# Fitting a helical minibinder to a pyridoxamine 5'-phosphate oxidase domain protein

A surface that mixes oily side chains with charges and exposed backbone poses a chemical dilemma. Covering the oily parts is favorable, but polar groups stripped of water need new partners. Here an 80-residue minibinder faced such a site on a pyridoxamine 5'-phosphate oxidase N-terminal domain-containing protein from Pseudomonadota. All structures and outcomes were computed predictions, untested by experiment.

Target sequence: MAVIYLGRSAYNFHRREVMMGYKLSTSSAWSEDQVRDYLDTTVLPCRLASIDQNGFPQVTSMWFLQKNKFIYLSARSKSLICARLKRNNKVGFEIAGENPPYSGVRGRGTATLINAVSEPVLEKLIEKYLISTDSSLAKWLLSHPQSESTIKIVPEWMTSWDYSSRMD

Starting binder: MKEELRKEIRKIYEEHREEIERRFPLLKAITKAVLAGKKVDYEEFYENIRQALQTPNFPKELQRLVELIIKLVDEEEKES

Modelled complex:
């Protein structure tokens, strides 16, 4: 079987990924629109898997938001998660409840670190996960924006499960 | 002011002691250090608070505990 290589294959590959977004598993319980709605409304944190310097996976619980099919998180620039992602940008992720009935989304993708001053997300994360952005806690969390990095995940593929009808 | 903050911090901690000690060992450590009047490293303090808040189903009552701890740390720094 022949493998076809286009002369500008890197360009064509990047164009195609941008145009199509991520791949949704054919066994997904939810449609792409339902996954979008779930990710937009859930206040469950993301479990983000990253690879440490020794090749072991590490799992970190982090606030996230979805925008334009990307997943955004925020972390301190000097944090271990940022160091790991600079070395290896491949990630796995899961957003799922811990109590029955079990449902959720999981997937994988690649991460890009962005200067939080140019693309800030922490305030929106605080608004999503904490009740008030006007609290002293919210103000304190936002007091050093130069110390934050935005983590942008481009999902490669995702799936979902929903056992609501099975666990009644 | 600072003693009133310590009293309220102790009250909330005691009301939620089992949950804090089971789920949030870093919050336990920070609360004890602050109540003892120990100085805290700011980056370590920030990261520990941030990690606790990002845990699933973080209790609303513990958000108030965190706010009081931050207030007490701020009052200690003003007097330094």
């Amino acid at each position: 079987m022949a493998v076809i290589y286009l002369g500008r294959s890197a360009y064509n590959f990047h164009r195609r990924e941008v145009m199509m977004g991520y791949k949704l598993s054919t066994s997904s319980a939810w449609s792409e629109d339902q996954v979008r709605d779930y990710l937009d409304t859930t206040v469950l944190p993301c479990r983000l898997a990253s690879i440490d310097q020794n090749g072991f996976p590490q799992v970190t619980s982090m606030w996230f938001l979805q925008k334009n099919k990307f997943i955004y998180l925020s972390a301190r620039s000097k944090s271990l998660i940022c160091a790991r992602l600079k070395r290896n940008n491949k990630v796995g992720f899961e957003i799922a409840g811990e109590n029955p009935p079990y449902s959720g989304v999981r997937g994988r993708g690649t991460a890009t670190l962005i200067n939080a001053v140019s693309e800030p997300v922490l305030e929106k994360l605080i608004e999503k996960y904490l009740i008030s952005t006007d609290s002293s806690l919210a103000k304190w969390l936002l007091s050093h924006p130069q110390s934050e990095s935005t983590i942008k995940i481009v999902p490669e593929w995702m799936t979902s499960w929903d056992y609501s009808s099975r666990m009644d | 002011m600072k003693e009133e903050l310590r009293k309220e911090i102790r009250k909330i901690y005691e009301e939620h002691r089992e949950e804090i000690e089971r789920r949030f060992p870093l919050l336990k450590a920070i609360t004890k250090a602050v109540l003892a009047g120990k100085k805290v490293d700011y980056e370590e303090f920030y990261e520990n608070i941030r990690q606790a808040l990002q845990t699933p189903n973080f209790p609303k009552e513990l958000q108030r505990l965190v706010e009081l701890i931050i207030k007490l740390v701020d009052e200690e720094e003003k007097e330094s």

The binder's third and fourth helices met a target helix bearing Leu137, Trp140 and Leu141, with the target's Trp63, Arg76 and Glu148 nearby. At each step, a script altered the incumbent, the best design so far.

## Step 1: Y46I/I70F

The predicted verdict on Y46I/I70F was neutral, and the incumbent stayed. In helix 3, the binder's Ile46 kept tyrosine's packing against the target's Trp140 and Leu141, but lost the Arg76 contact and the hydrogen bond to Leu141's backbone. In helix 4, Phe70 reached beyond the target's Trp140 to Ser136 and Leu137. Added packing may have offset the losses.

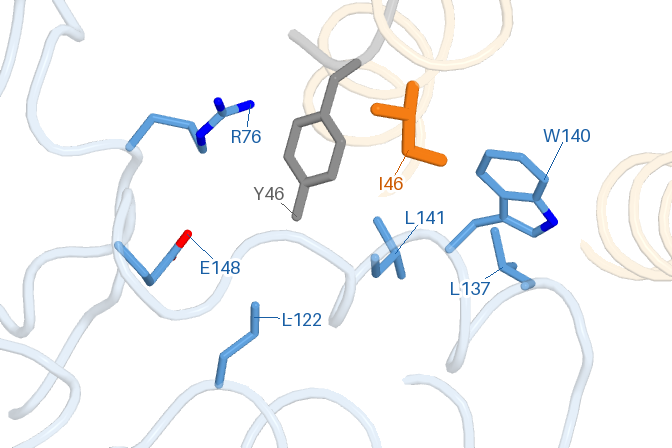
Y46I near the target's Arg76, Trp140 and Leu141, with the old side chain gray, the new one orange and target residues blue. In every panel, a dashed line is a polar contact in that particular model; the text follows the consensus of the predictions, so the two can differ.

## Step 2: L53Q

L53Q left the predicted hold far looser than the incumbent's. The binder's Leu53, in helix 3, had nestled against the target's Trp63, Leu137 and Leu141, whereas the glutamine variant could not be placed reliably. An amide probably paid to shed water in these oily surroundings and received little in return.

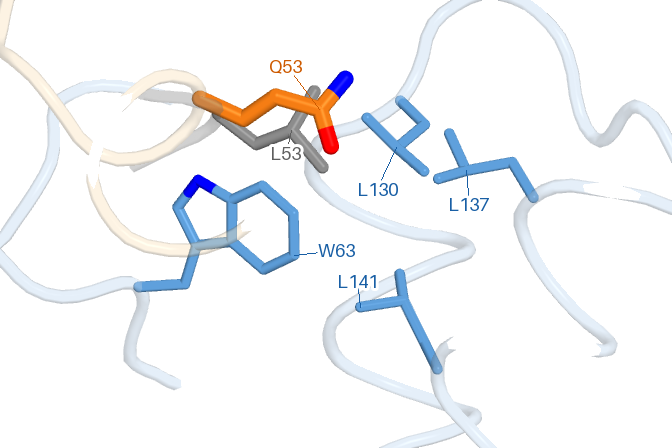
L53Q among the target's Trp63, Leu130, Leu137 and Leu141.

## Step 3: F45T/E67L

With F45T/E67L, the binder was predicted to hold less firmly. Its Phe45 had rested on the target's Trp140, which the small threonine only grazed. Leu67, in helix 4, kept glutamate's contact with the target's Leu137 and added Asp134 and Ser136. Uncovering the tryptophan or setting hydrocarbon beside polar groups could each explain the loss.

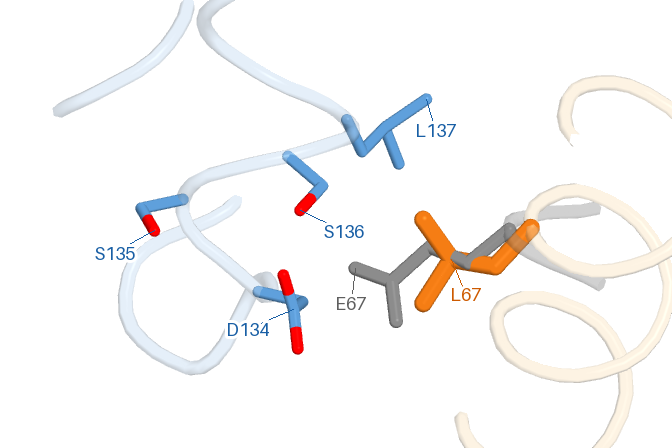
E67L beside the target's Asp134, Ser136 and Leu137.

## Step 4: Y42V/E43L

Y42V/E43L came out about even in the prediction and was not kept. The binder's Val42 still touched the target's Trp140 but lacked tyrosine's hydrogen bonds to Ser143 and His144. Leu43 traded a salt bridge with the target's Arg76 for packing on Trp140 and His144. The binder's Glu47 took over that bridge, suggesting that neighbors on helix 3 could cover for one another.

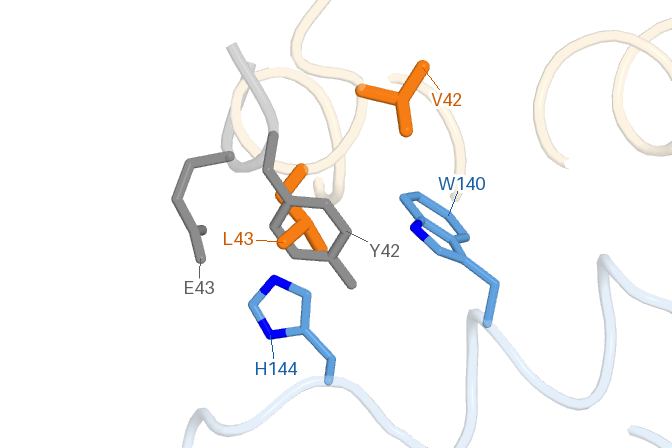
Y42V/E43L near the target's Trp140 and His144, with the old binder laid onto the new pose.

## Step 5: E43M/R50N

E43M/R50N greatly loosened the modelled grip, leaving no trustworthy pose. The binder's Glu43 had paired with the target's Arg76, while Arg50 had paired with Glu148, touched Leu122 and hydrogen-bonded to Ser74's backbone. Both charges vanished together. Since position 43 had tolerated leucine in step 4, suspicion fell on the short, polar Asn50, though it was not tested alone.

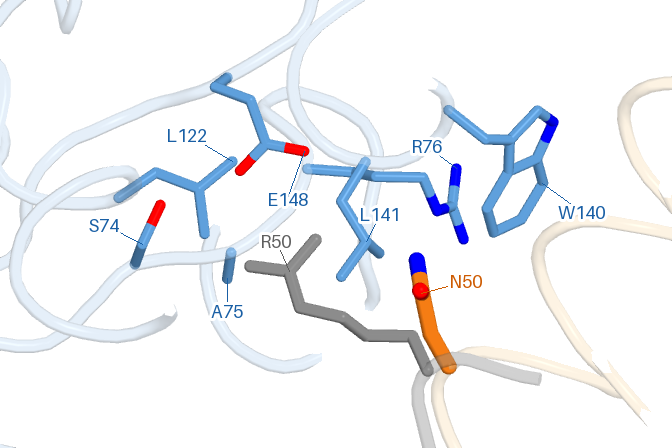
R50N near the target's Ser74, Arg76, Leu122 and Glu148.

## Step 6: R50K/E67R

Carrying R50K/E67R, the binder was expected to hold far less firmly. Its Lys50 preserved the salt bridge to the target's Glu148 and touched Leu141, but gave up Ser74 and Leu122. Arg67 lay against the target's Leu137, as glutamate had. Position 67 faced the start of a target helix, where backbone NH groups generally favor negative charge, so the reversal may have hurt. Keeping the salt bridge was not enough.

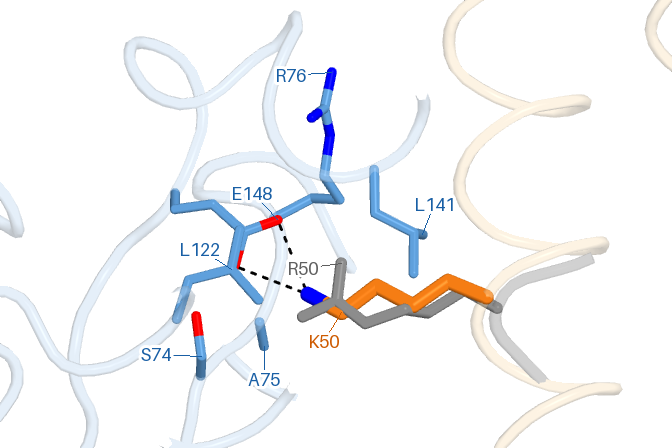
R50K near the target's Ser74, Leu141 and Glu148.

## Step 7: F45L/E67D

The prediction for F45L/E67D was a gain, making this the incumbent. The binder's Leu45 maintained the packing on the target's Trp140. Asp67, one carbon shorter than glutamate, still touched the target's Leu137 and now hydrogen-bonded to the backbone of Ser136 and Leu137. This resembled helix capping, in which a carboxylate satisfies exposed NH groups.

Elsewhere, the binder's Tyr46 gained a hydrogen bond to the target's Glu148, and its Gln63 gained one to the backbone of the target's Tyr129. The cap was an attractive explanation, but neither change was isolated.

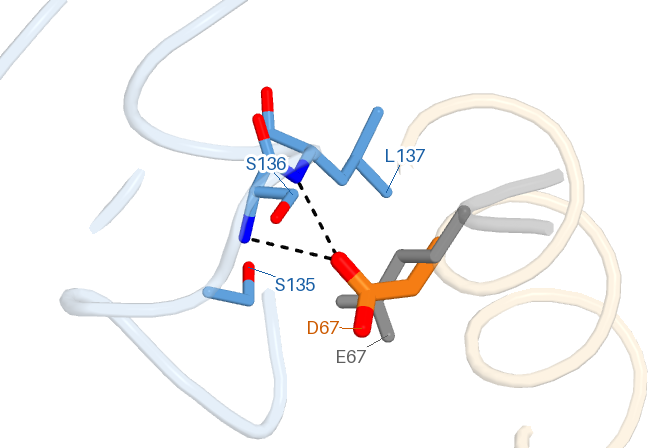
E67D beside the target's Ser135, Ser136 and Leu137.

## Step 8: L53D/K71V

L53D/K71V made the predicted hold much weaker, and no dependable pose emerged. The binder's Leu53 had packed against the target's Trp63 and Leu137, and Lys71, in helix 4, against Ser136. Burying a carboxylate among hydrophobic groups is costly, so aspartate was the likelier cause, consistent with glutamine's result there. Valine's share remained unknown.

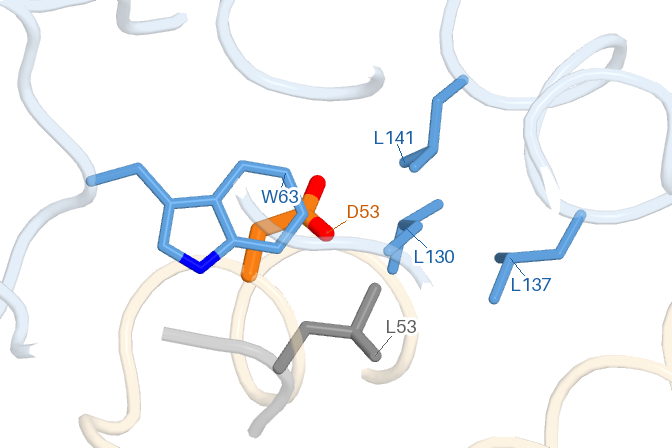
L53D near the target's Trp63, Leu137 and Leu141, with the variant laid onto the earlier design's pose.

## Step 9: I70M

With I70M, the modelled binder held less firmly. Methionine touched the same target residues as isoleucine, Ser136, Leu137 and Trp140, while the binder's Tyr46 lost its hydrogen bond to the target's Glu148. A flexible chain may have cost more to immobilize or nudged the pose, but the local contacts did not explain the loss.

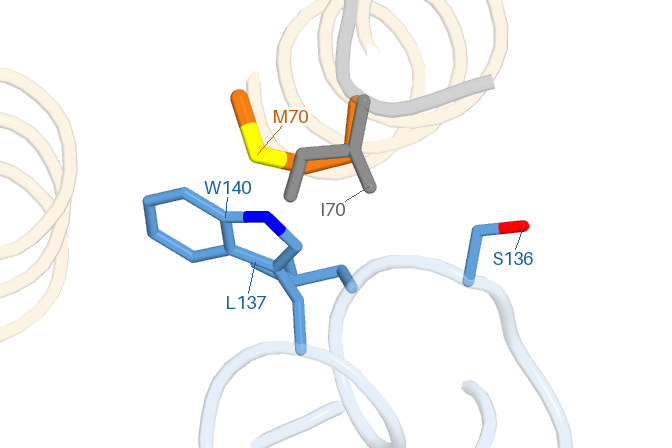
I70M against the target's Ser136, Leu137 and Trp140.

## Step 10: I70V

I70V was a predicted gain and became the incumbent. Valine also touched the target's Ser136, Leu137 and Trp140, and the binder's Tyr42 lost its hydrogen bond to the target's Ser143, so the contacts offered no clear reason. A compact, branched side chain may have seated more comfortably. Size alone was an incomplete account, since phenylalanine had been tolerated alongside Y46I.

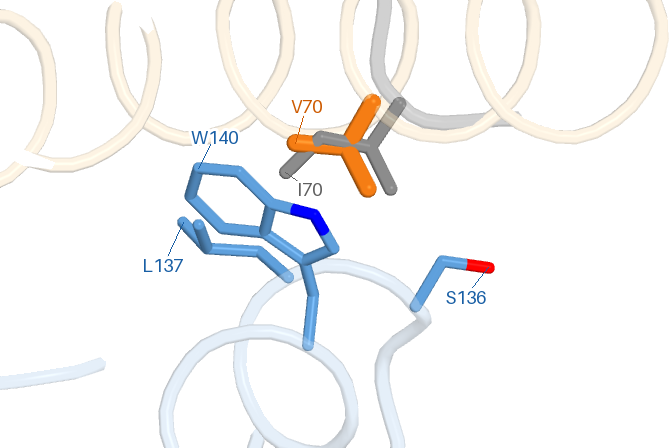
I70V against the target's Ser136, Leu137 and Trp140.

## Step 11: Q63E/D67E

Q63E/D67E loosened the computed hold. In helix 4, the binder's Glu63 retained glutamine's packing on the target's Leu130 and Ile131 and its bond to Ile131's backbone, but lost the bond to Tyr129. Glu67 hydrogen-bonded to the target's Ser136 but dropped the backbone cap, and the binder's Val70 slipped off Ser136 and Leu137. With the charge at 67 unchanged, carboxylate reach may have mattered, although Glu63 complicated the comparison.

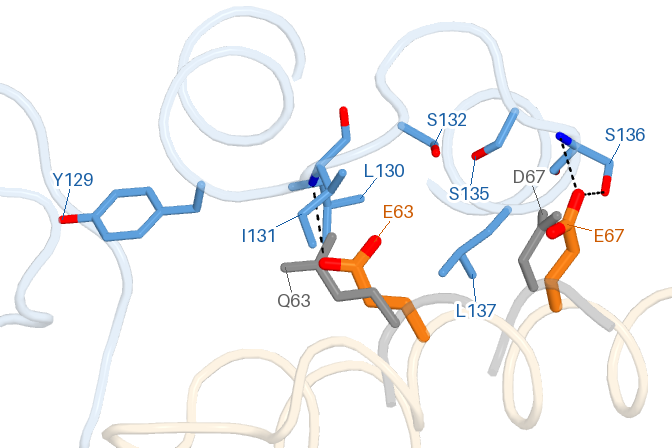
Q63E/D67E near the target's Tyr129, Ile131, Ser136 and Leu137.

## Step 12: V66I

With V66I, the binder was predicted to hold about as firmly, and valine stayed. Both side chains leaned from helix 4 onto the target's Leu137. The extra carbon found no new partner, suggesting that it was accommodated without filling useful space.

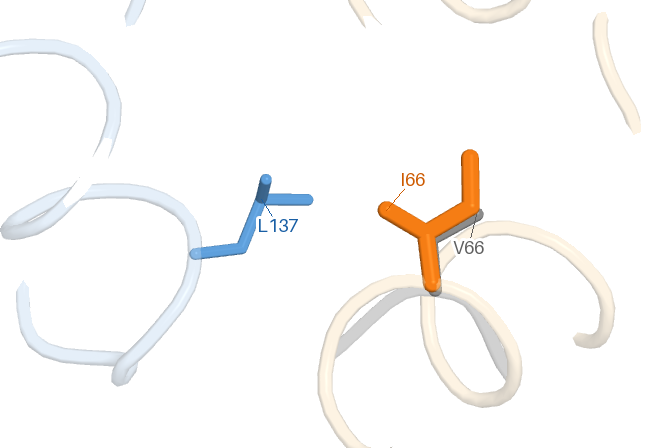
V66I beside the target's Leu137.

## Step 13: P56F/Q63R

The predicted verdict on P56F/Q63R was a large loss. The binder's loop residue Pro56 had touched the target's Pro45, whereas phenylalanine spread further, onto residues including Leu44, Arg47 and Glu98. Arg63 kept the target's Tyr129 and Leu130 but lost Ile131, and the binder's Asp67 lost its bond to the target's Ser136 backbone. The ring's broader contact did not compensate, perhaps because the loop lost rigidity or helix 4 shifted.

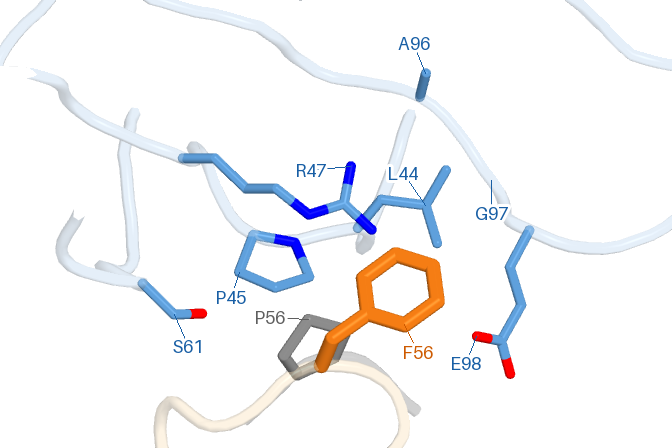
P56F near the target's Leu44, Pro45, Arg47 and Glu98.

## Step 14: P56S/D67Y

P56S/D67Y left the modelled grip far looser. The binder's Ser56 still touched the target's Pro45 and added a hydrogen bond to Glu98. Tyr67 merely rested on the target's Ser136, abandoning the cap, while the binder's Gln63 lost the target's Tyr129 and Leu130. Both replacements of Pro56 thus coincided with a damaged cap, leaving proline's own importance unresolved.

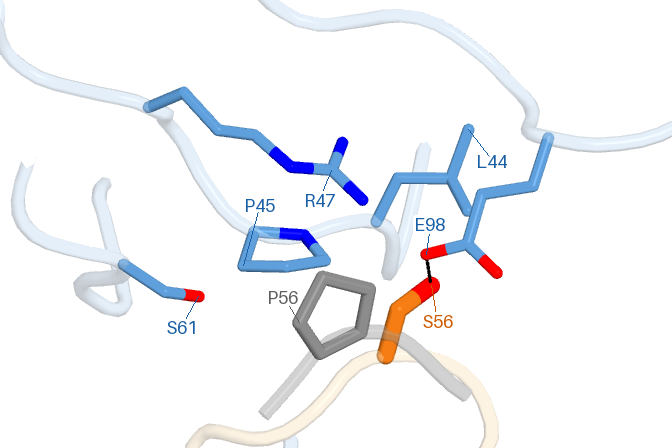
P56S near the target's Pro45 and Glu98.

## Step 15: T55N

With T55N, the binder's expected hold was less firm. Threonine and asparagine alike only brushed the target's Pro45 and Ser61, so direct contacts explained little. The binder's Gln63 lost its bond to the target's Tyr129 backbone, hinting that this loop position might influence how helix 4 sat.

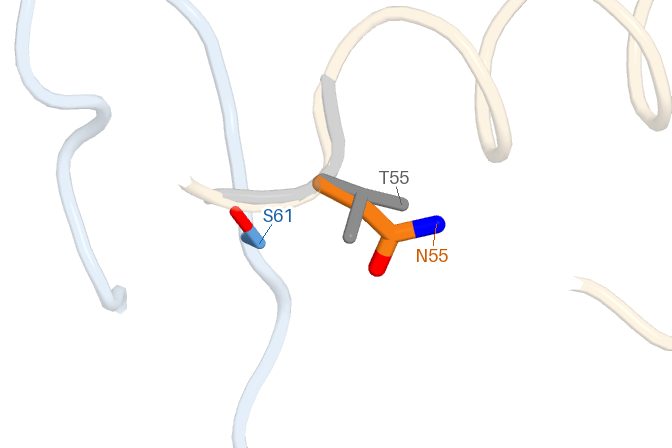
T55N near the target's Ser61.

## Step 16: R50M/Q63E

R50M/Q63E registered a predicted gain and became the incumbent. The binder's Met50 gave up arginine's salt bridge to the target's Glu148 and hydrogen bond to Ser74, packing instead against Trp63 and Leu141. A long, uncharged chain plausibly suited this oily patch better than asparagine or lysine, while the binder's Tyr46 still supplied Glu148 with a partner.

The binder's Glu63 stayed against the target's Leu130 and Ile131 and exchanged the Tyr129 backbone bond for one to Ser132, keeping that to Ile131. Unlike glutamine, a carboxylate can only accept hydrogen bonds, which fitted the switch. Q63E had also appeared in the losing step 11, so its own contribution remained uncertain.

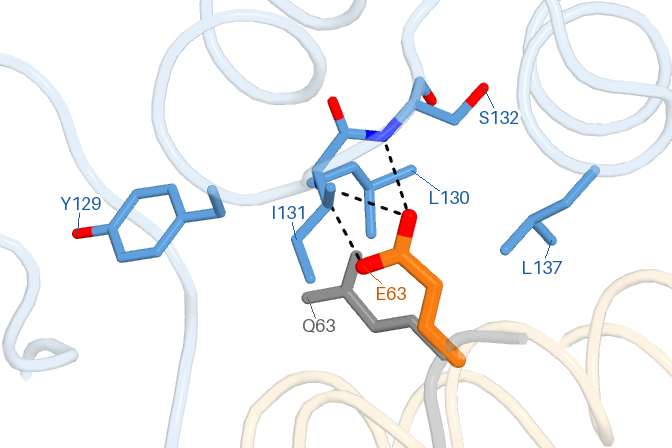
Q63E beside the target's Tyr129, Leu130, Ile131 and Ser132.

## Step 17: I49K

I49K sharply weakened the predicted hold, and the variant had no reliable placement. The binder's Ile49, in helix 3, had packed against the target's Trp140. Lysine can lie favorably across an aromatic ring, but here it probably forced a charge into a close hydrophobic contact.

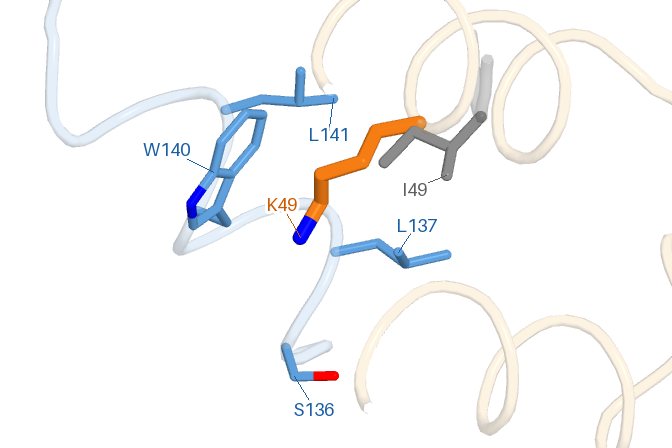
I49K near the target's Leu137, Trp140 and Leu141.

## Step 18: Y42H/E63W

With Y42H/E63W, the binder was modelled to hold far less firmly. Its Tyr42 had packed on the target's Arg76, Trp140 and His144 and bonded to Trp140's backbone, whereas histidine scarcely reached the latter two. Tryptophan at binder position 63 kept only the target's Leu130, losing both backbone bonds. Since valine at 42 had been tolerated with E43L, losing those loop bonds may have mattered more, though the changes were not separated.

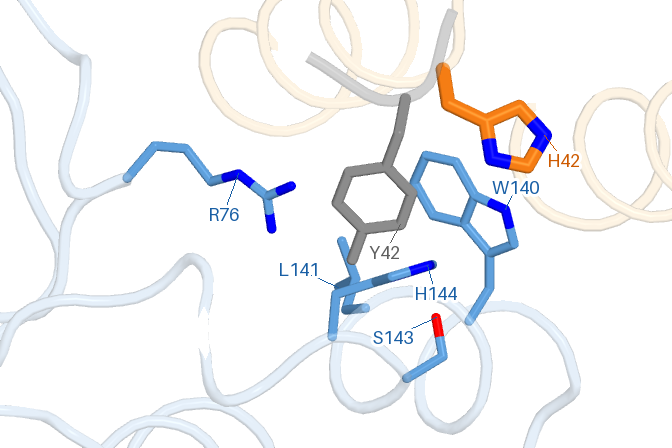
Y42H near the target's Arg76, Trp140 and His144.

## The resulting design

The best design came from step 16 and carried F45L/R50M/Q63E/E67D/I70V. Its predicted binding was far better than the starting binder's, with a confidently modelled interface.

Final binder: MKEELRKEIRKIYEEHREEIERRFPLLKAITKAVLAGKKVDYEELYENIMQALQTPNFPKELERLVDLIVKLVDEEEKES

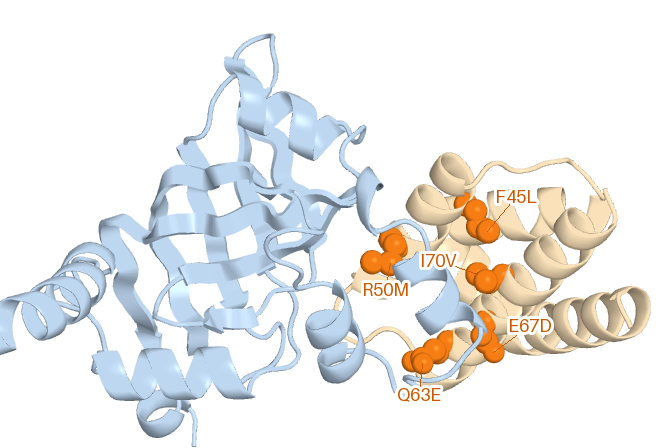
The final complex, with the target pale blue, the binder pale orange and side chains differing from the start as orange spheres.

## What this target wanted from a binder

The predictions favored a hydrophobic center covering the target's Trp63, Leu137, Trp140 and Leu141. The binder's Ile49 and Leu53 had the clearest support, joined by Leu45, Met50, Val66 and a compact Val70.

Around that center, they favored polar groups matched to the target's backbone: a short carboxylate at binder position 67 to cap the helix at Ser136 and Leu137, and, less certainly, glutamate at 63 for the loop at Ile131 and Ser132. The binder's Gln54, never varied, bonded to the backbone of the target's Ser61 and Trp63. Its Tyr42, Glu43 and Tyr46 covered the edge around the target's Arg76 and Trp140, but appeared replaceable in some combinations.

The predictions argued against lysine at binder position 49, polar residues at 53, asparagine at 55 and methionine at 70. Paired changes also cautioned against asparagine or lysine at 50, arginine or tryptophan at 63, longer side chains at 67, and replacing Pro56. Overall, they favored snug hydrophobic packing and well-placed backbone hydrogen bonds over extra bulk or the preservation of every salt bridge.